Scientist: The target is a bacterial DUF2283 domain-containing protein: MAEIRVEQQRDDVYLVRVDEGDSSTEHRVTVTDEHVTRFGAGAEAERLLEASFRFLLERESKESILGRFELPVIARYFPEYPDEIRRRLSG

The starting nanobody, numbered sequentially, is: QVQLQESGGGLVQAGGSLRLSCATSTHSVRSLSTAWFRQAPGKEREFVAVLLANSDITDYANSVKNRFTISRDNAKNTVYLQMNSLKPEDTAVYYCAADRRGIVSRSARRFDNWGQGTQVTVSS

The two are predicted to dock like this:
């Protein structure tokens, strides 16, 4: 069972830690105010990122997720992401 | 559809350096996420480095971190992999790969466009 922790580092950069007991990974994700407006469905950046990583972990192992990227890349690679993440954040 | 051509491979002694090039005439390298993978005999392709489209964001495999640097020269429409402090374990065929959508994964299966590879051999 993965634990996901999100911590703002600087400005628009967030550290996401994914912990699965005996292993963990870290990811630095750029999330701007515009990204939160576009994808967040009224949630704050930290909640958006937690939900986004649960979405990603259904599709990739934590080791396969890049260590650095910008939030909108998820939508470019997985076209269902905008609708799915909105649904998850609104429930 | 994206046409990629690697060059710059060769034989080098341990501790030495090489620079690999990945060029395309079909697309702007600025608009591509470009990665390097490598494959040693009898092994699966493993991720080496990536440079994300329209940004300076990079990511590296732990085994090459601080020794390899990926970069882009837009004027030459080429992505480079600078390999320093080479070890015999770095011996492999190196492949350039690209994706037009953006990329969130290090998995080779997620890249649709590949070059033909260039051999790097590091002698002890």
């Amino acid at each position: 069972m993965a634990e996901i922790r999100v911590e703002q580092q600087r400005d628009d950069v967030y550290l996401v830690r994914v912990d699965e007991g005996d292993s963990s990974t870290e990811h630095r994700v750029t999330v701007t105010d515009e990204h939160v407006t576009r994808f967040g469905a009224g949630a704050e950046a930290e909640r958006l990122l937690e939900a986004s990583f649960r979405f990603l972990l259904e599709r990739e192992s934590k080791e396969s997720i890049l260590g650095r990227f910008e939030l909108p890349v998820i939508a470019r690679y997985f076209p269902e992401y905008p609708d799915e993440i909105r649904r998850r954040l609104s429930g | 559809q994206v046409q990629l051509q690697e060059s710059g491979g060769g034989l080098v002694q341990a501790g030495g350096s090489l620079r690999l090039s990945c060029a395309t005439s079909t697309h702007s390298v600025r608009s591509l996420s470009t990665a390097w993978f490598r494959q040693a005999p009898g092994k699966e392709r493993e991720f080496v480095a990536v440079l994300l489209a329209n940004s300076d964001i990079t990511d590296y495999a732990n085994s090459v971190k601080n020794r390899f640097t990926i970069s882009r020269d837009n004027a030459k429409n080429t992505v480079y992999l600078q390999m320093n402090s080479l070890k015999p374990e770095d011996t492999a065929v190196y492949y350039c790969a690209a994706d037009r959508r953006g990329i969130v994964s290090r998995s080779a299966r997620r890249f649709d466009n590949w070059g033909q590879g260039t051999q790097v051999t590091v002698s002890s």

All structures and binding outcomes here come from computation, not measurement.

What does the first trial, binder Val104 to Arg in CDR3, do?

Colleague: Val104 touches the target's Phe69, Val73 and Ile74 and forms a backbone hydrogen bond with Leu66. The replacement is predicted to destabilize the complex severely, leaving no reliable pose. A long, charged side chain probably cannot settle into this hydrophobic patch. The starting design remains the template, our running best.

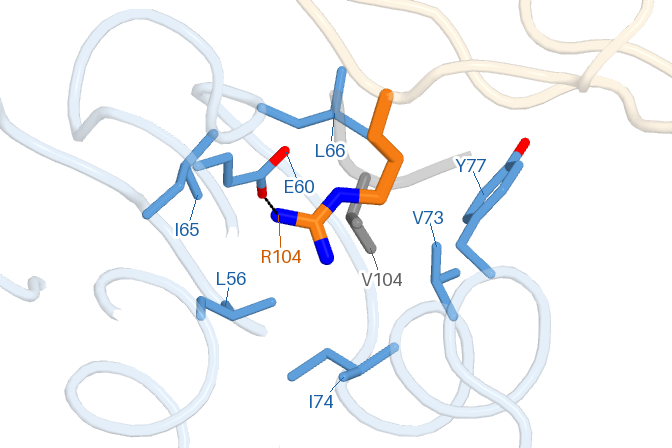
Val104 to Arg near target Leu66, Val73 and Ile74, with the old side chain gray, the new orange and target residues blue. These views use one predicted model apiece and draw its polar contacts as dashes; the text goes by what most predictions agree on, which may be fewer bonds.

Scientist: What about binder Val29 to Ile with Ile57 to Asp?

Colleague: Val29 in CDR1 has no regular target contact; Ile57 in CDR2 rests against target Arg68 and Phe69. Predicted binding is weaker. Asp57 forms a salt bridge with Arg68, which may not repay the lost nonpolar contact, though Ile29 could also matter.

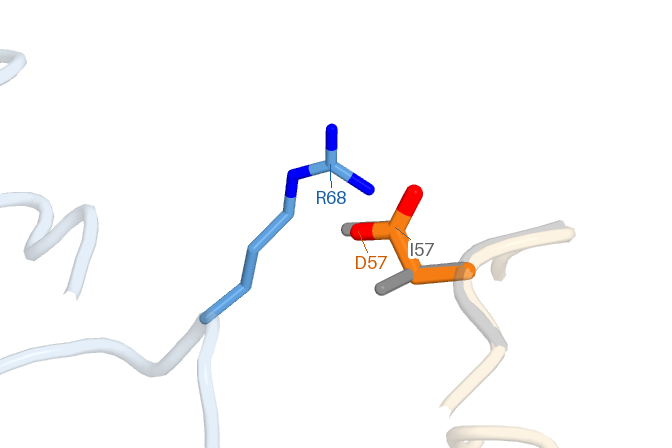
Ile57 to Asp beside target Arg68, with the old binder laid onto the new pose.

Scientist: And binder Leu52 to Val?

Colleague: This CDR2 leucine contacts target Leu66 and Phe69. Predicted binding is essentially unchanged, so the template stays. Valine only grazes Leu66, but binder Ile103 now meets that residue, perhaps compensating.

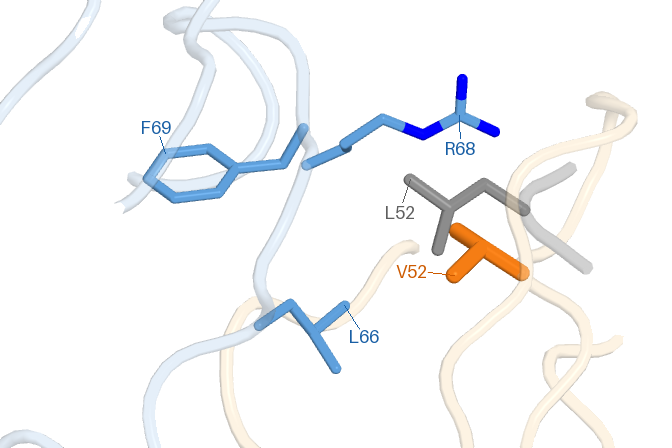
Leu52 to Val near target Leu66, Arg68 and Phe69.

Scientist: Next, binder Gly102 to Ala with Ser105 to Pro?

Colleague: In CDR3, Gly102 brushes target Val73 and Tyr77, while Ser105 hydrogen-bonds to Glu60. The variant underperforms badly in silico, with no dependable pose. Proline removes the bonding hydroxyl, and either replacement could strain the loop.

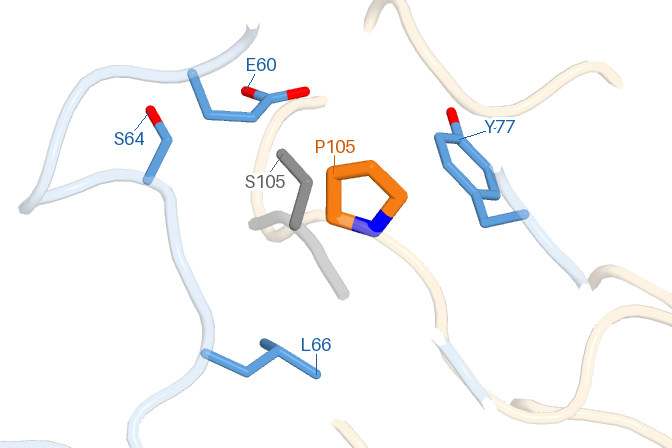
Ser105 to Pro near target Glu60 and Ser64, with the variant laid onto the earlier pose.

Scientist: How about binder Ser55 to Thr with Asp59 to Thr, both in CDR2?

Colleague: Ser55 has no lasting target contact; Asp59 hydrogen-bonds to the backbone of target Gly67. This is expected to be a much weaker binder, and its placement is uncertain. Disturbing the Gly67 bond is a plausible cause, but neither replacement is tested alone.

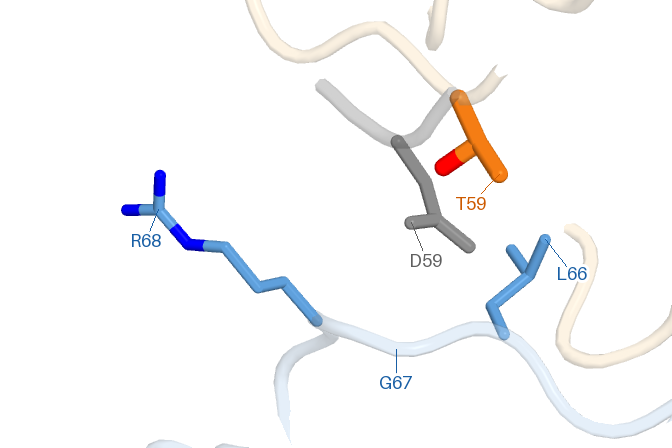
Asp59 to Thr near target Leu66, Gly67 and Arg68.

Scientist: What happens with binder Ile57 to His and Arg110 to Tyr?

Colleague: Ile57 lies against target Arg68 and Phe69. CDR3's Arg110 forms a salt bridge with target Glu60, hydrogen-bonds to Arg59's backbone and to Tyr77, and touches Phe78. Predicted binding is far weaker, with no trustworthy pose. Tyrosine cannot supply arginine's charge, although His57 may share responsibility.

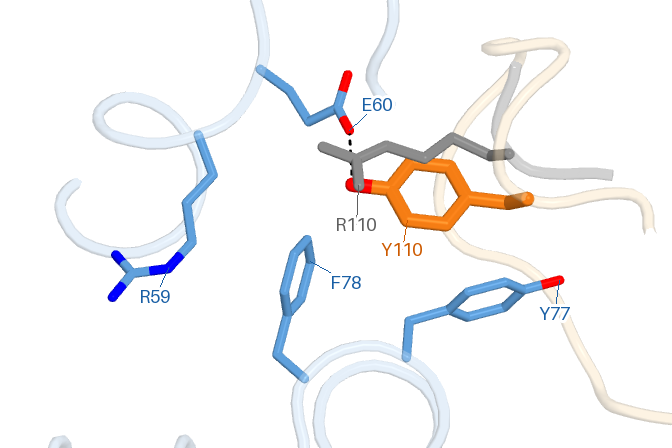
Arg110 to Tyr near target Arg59, Glu60, Tyr77 and Phe78.

Scientist: And binder Ser107 to Ala with Ala108 to Pro?

Colleague: In CDR3, Ser107 hydrogen-bonds to target Ser64, while Ala108 has no consistent partner. The pair is predicted to stabilize the complex and joins the template. Ala107 only skims Glu60 and Ser64, but binder Ser105 gains a hydrogen bond to Ser64's backbone. Pro108 stays off the target and might stiffen the loop, though the two effects cannot be separated.

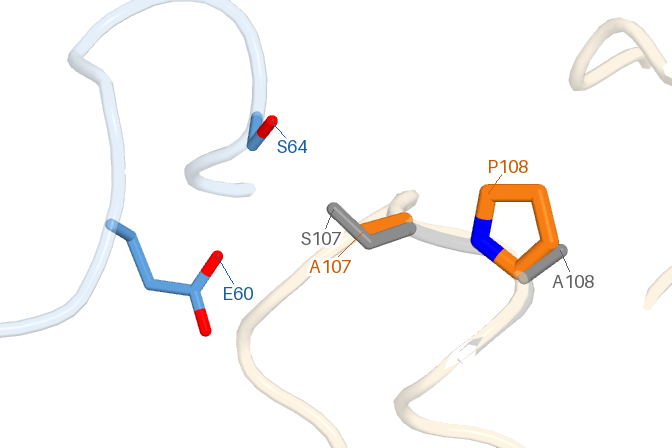
Ser107 to Ala and Ala108 to Pro near target Glu60 and Ser64.

Scientist: What does binder Asp99 to Ile do?

Colleague: Asp99, early in CDR3, makes only glancing contact with target Tyr77. The variant outperforms the template in silico and replaces it. Ile99 lies against Tyr77, whose ring probably suits a hydrocarbon neighbor better than a carboxylate. That apparently outweighs losses elsewhere, including Ser105's bond to target Ser64 and Arg110's to Tyr77.

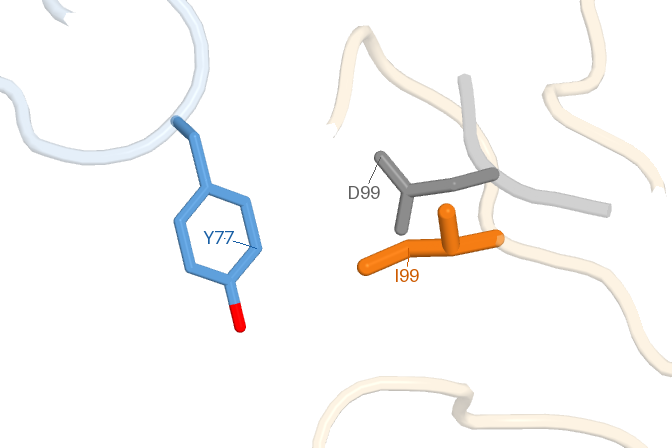
Asp99 to Ile beside target Tyr77.

Scientist: And binder Ile57 to Val?

Colleague: In this template, Ile57 touches target Arg68 and Glu70. The replacement makes little difference in silico and is not kept. Valine reaches the same residues, so a slightly smaller nonpolar side chain seems sufficient.

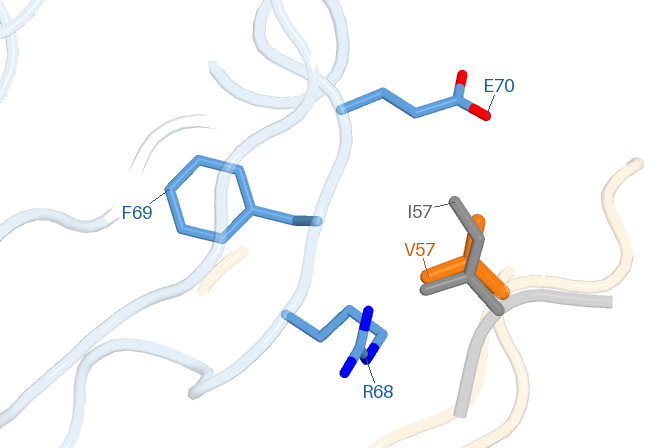
Ile57 to Val near target Arg68, Phe69 and Glu70.

Scientist: What about binder Asp59 to Thr with Arg110 to Asn?

Colleague: Asp59 touches target Leu66 and bonds to Gly67; Arg110 engages target Arg59, Glu60, Tyr77 and Phe78. Together, the replacements are predicted to destabilize the complex greatly, and no convincing pose emerges. Asparagine lacks arginine's reach and charge, but Thr59 is also suspect.

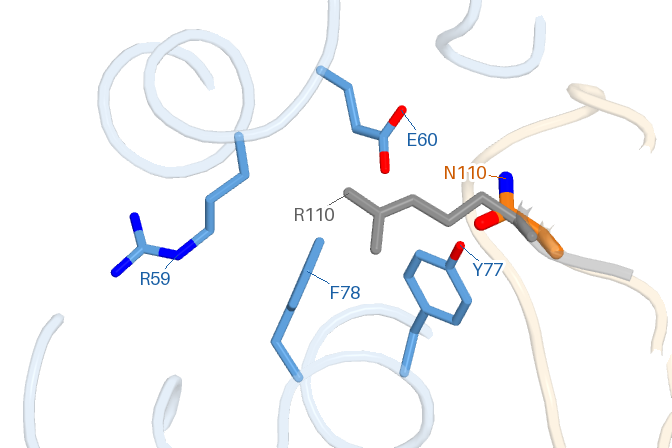
Arg110 to Asn near target Arg59, Glu60, Tyr77 and Phe78.

Scientist: How does binder Leu52 to Phe fare?

Colleague: Leu52 currently rests on target Leu66. With phenylalanine, predicted binding is weaker, even though the ring reaches Leu66, Phe69 and Val73. The contacts do not explain this; since valine is tolerated, the extra bulk may fit awkwardly.

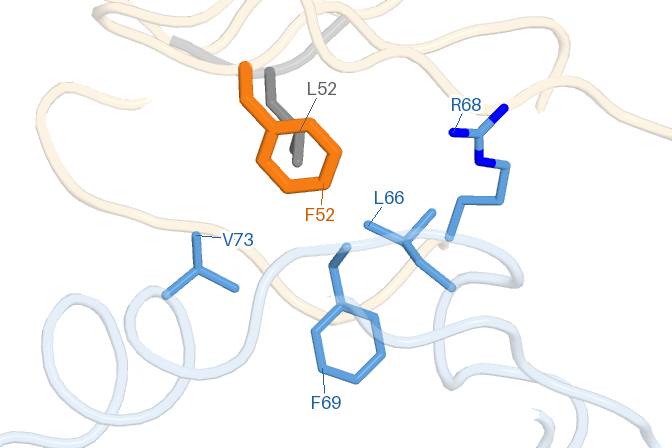
Leu52 to Phe near target Leu66, Phe69 and Val73.

Scientist: And binder Asp59 to Gln with Gly102 to Phe?

Colleague: Asp59 contacts target Leu66 and Gly67, while Gly102 lightly touches Val73 and Tyr77. The variant is expected to be a far weaker binder. Gln59 bonds to the backbones of Gly67 and Arg68, and Phe102 meets Val73 and Arg76. However, binder Val50 loses target Leu66, and Val104 loses Ile74 while gaining Tyr77. Either larger side chain may be shifting the hydrophobic fit.

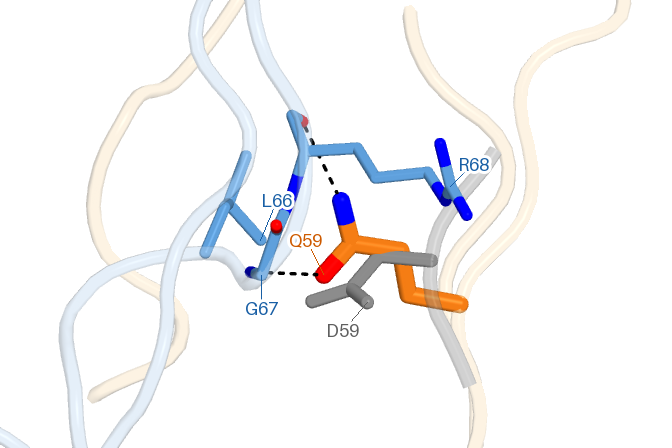
Asp59 to Gln near target Leu66, Gly67 and Arg68.

Scientist: What about binder Ser28 to Asn?

Colleague: Ser28 in CDR1 makes no persistent target contact. Predicted binding holds about level, and the template stays. Asn28 is also away from the interface, which probably explains the tolerance despite some contact shifts elsewhere.

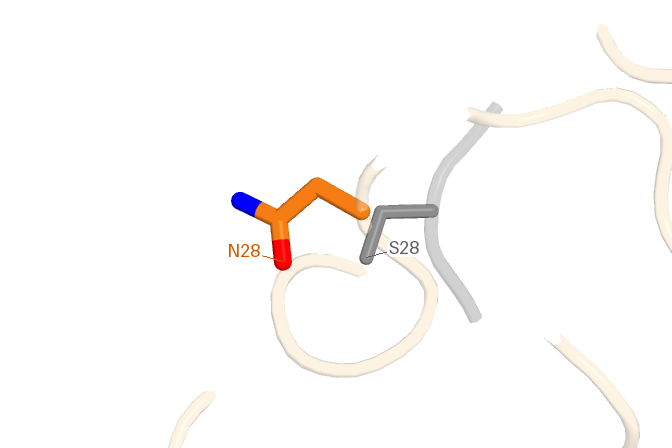
Ser28 to Asn, with no target residue close enough to draw.

Scientist: And binder Ser105 to Tyr with Ala107 to Met?

Colleague: Ser105 hydrogen-bonds to target Glu60; Ala107 grazes Glu60 and Ser64. In silico, this variant underperforms by a wide margin and has no credible pose. Either bulky side chain might crowd the spot where CDR3 meets this polar stretch.

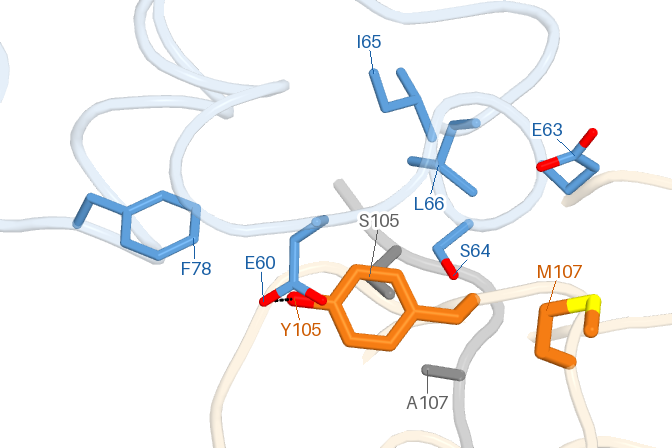
Ser105 to Tyr and Ala107 to Met near target Glu60, Glu63 and Ser64.

Scientist: What happens with binder Val104 to Leu and Arg110 to Thr?

Colleague: Val104 bonds to target Leu66's backbone and nestles among Phe69, Val73, Ile74 and Phe78. Arg110 holds target Glu60 and its surroundings. Predicted binding is much weaker, with the pose unresolved. Threonine cannot form the salt bridge, and leucine may be too large, but this trial cannot distinguish those explanations.

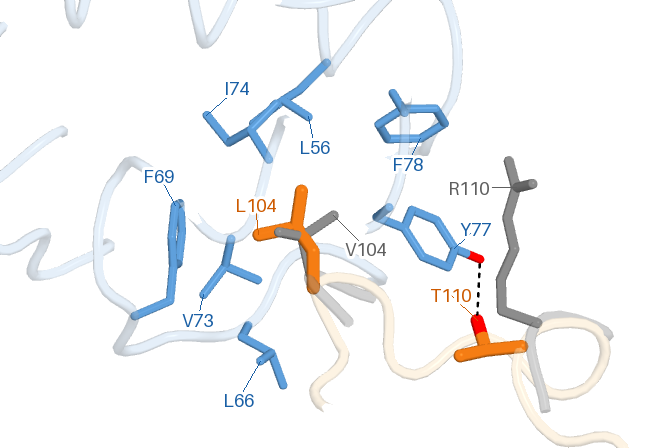
Val104 to Leu and Arg110 to Thr near target Leu66, Phe69, Val73, Tyr77 and Phe78.

Scientist: And binder Ser28 to Thr with Phe111 to Trp?

Colleague: Neither Ser28 nor CDR3's Phe111 regularly touches the target. The pair is predicted to stabilize the complex and is carried forward. The new residues stay off the target too. Binder Arg110 regains its backbone hydrogen bond to target Tyr77, and Leu52 trades Leu66 for Phe69. Trp111 might adjust the loop, but the cause is unclear.

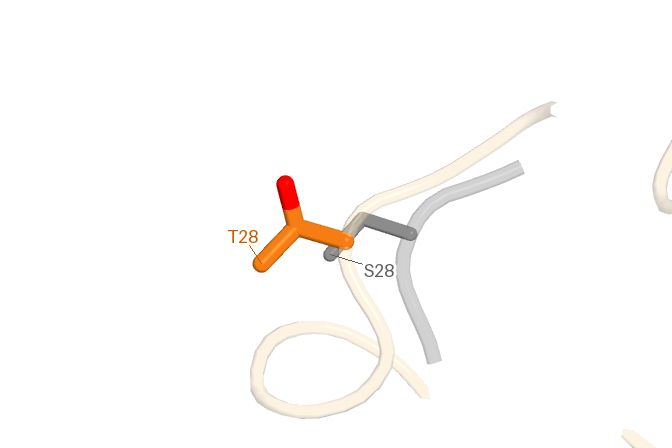
Ser28 to Thr, with no target residue within drawing range.

Scientist: Which design is best overall?

Colleague: This latest template, expected to be a far stronger binder than the start. It carries Ser28 to Thr, Asp99 to Ile, Ser107 to Ala, Ala108 to Pro and Phe111 to Trp: QVQLQESGGGLVQAGGSLRLSCATSTHTVRSLSTAWFRQAPGKEREFVAVLLANSDITDYANSVKNRFTISRDNAKNTVYLQMNSLKPEDTAVYYCAAIRRGIVSRAPRRWDNWGQGTQVTVSS

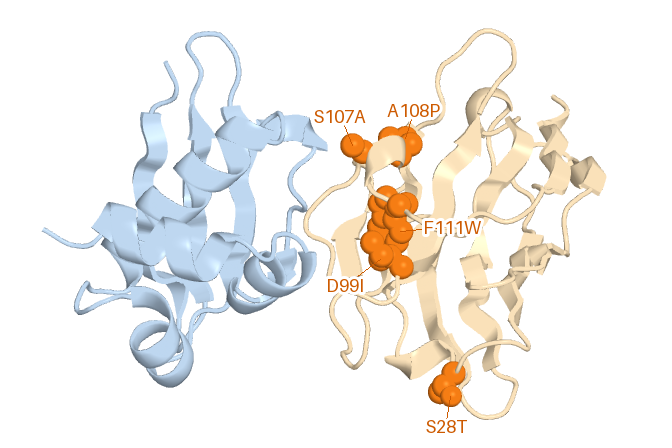
The final complex, with the target pale blue, the binder pale orange and changed side chains as orange spheres.

Scientist: So what does this target want from a binder?

Colleague: The predictions favor a compact hydrophobic residue at binder position 104, against target Phe69, Val73 and Ile74, and nonpolar cover for Tyr77, as Ile99 provides. Modest aliphatic side chains suit binder positions 52 and 57.

Around target Glu60, they favor keeping the binder's positively charged Arg109 and Arg110 and its small, hydrogen-bonding Ser105. Binder Val104 and Arg106 make backbone bonds to target Leu66 and Ser64, while Asp59 holds Gly67. Every variant altering binder Asp59, Gly102, Ser105 or Arg110 has much weaker predicted binding, though always with a second replacement present.

The predictions argue against arginine at binder position 104, an aromatic ring at 52, and probably added bulk at 102 or 105. Extra contacts alone are a poor guide; preserving CDR3's close fit appears to matter more.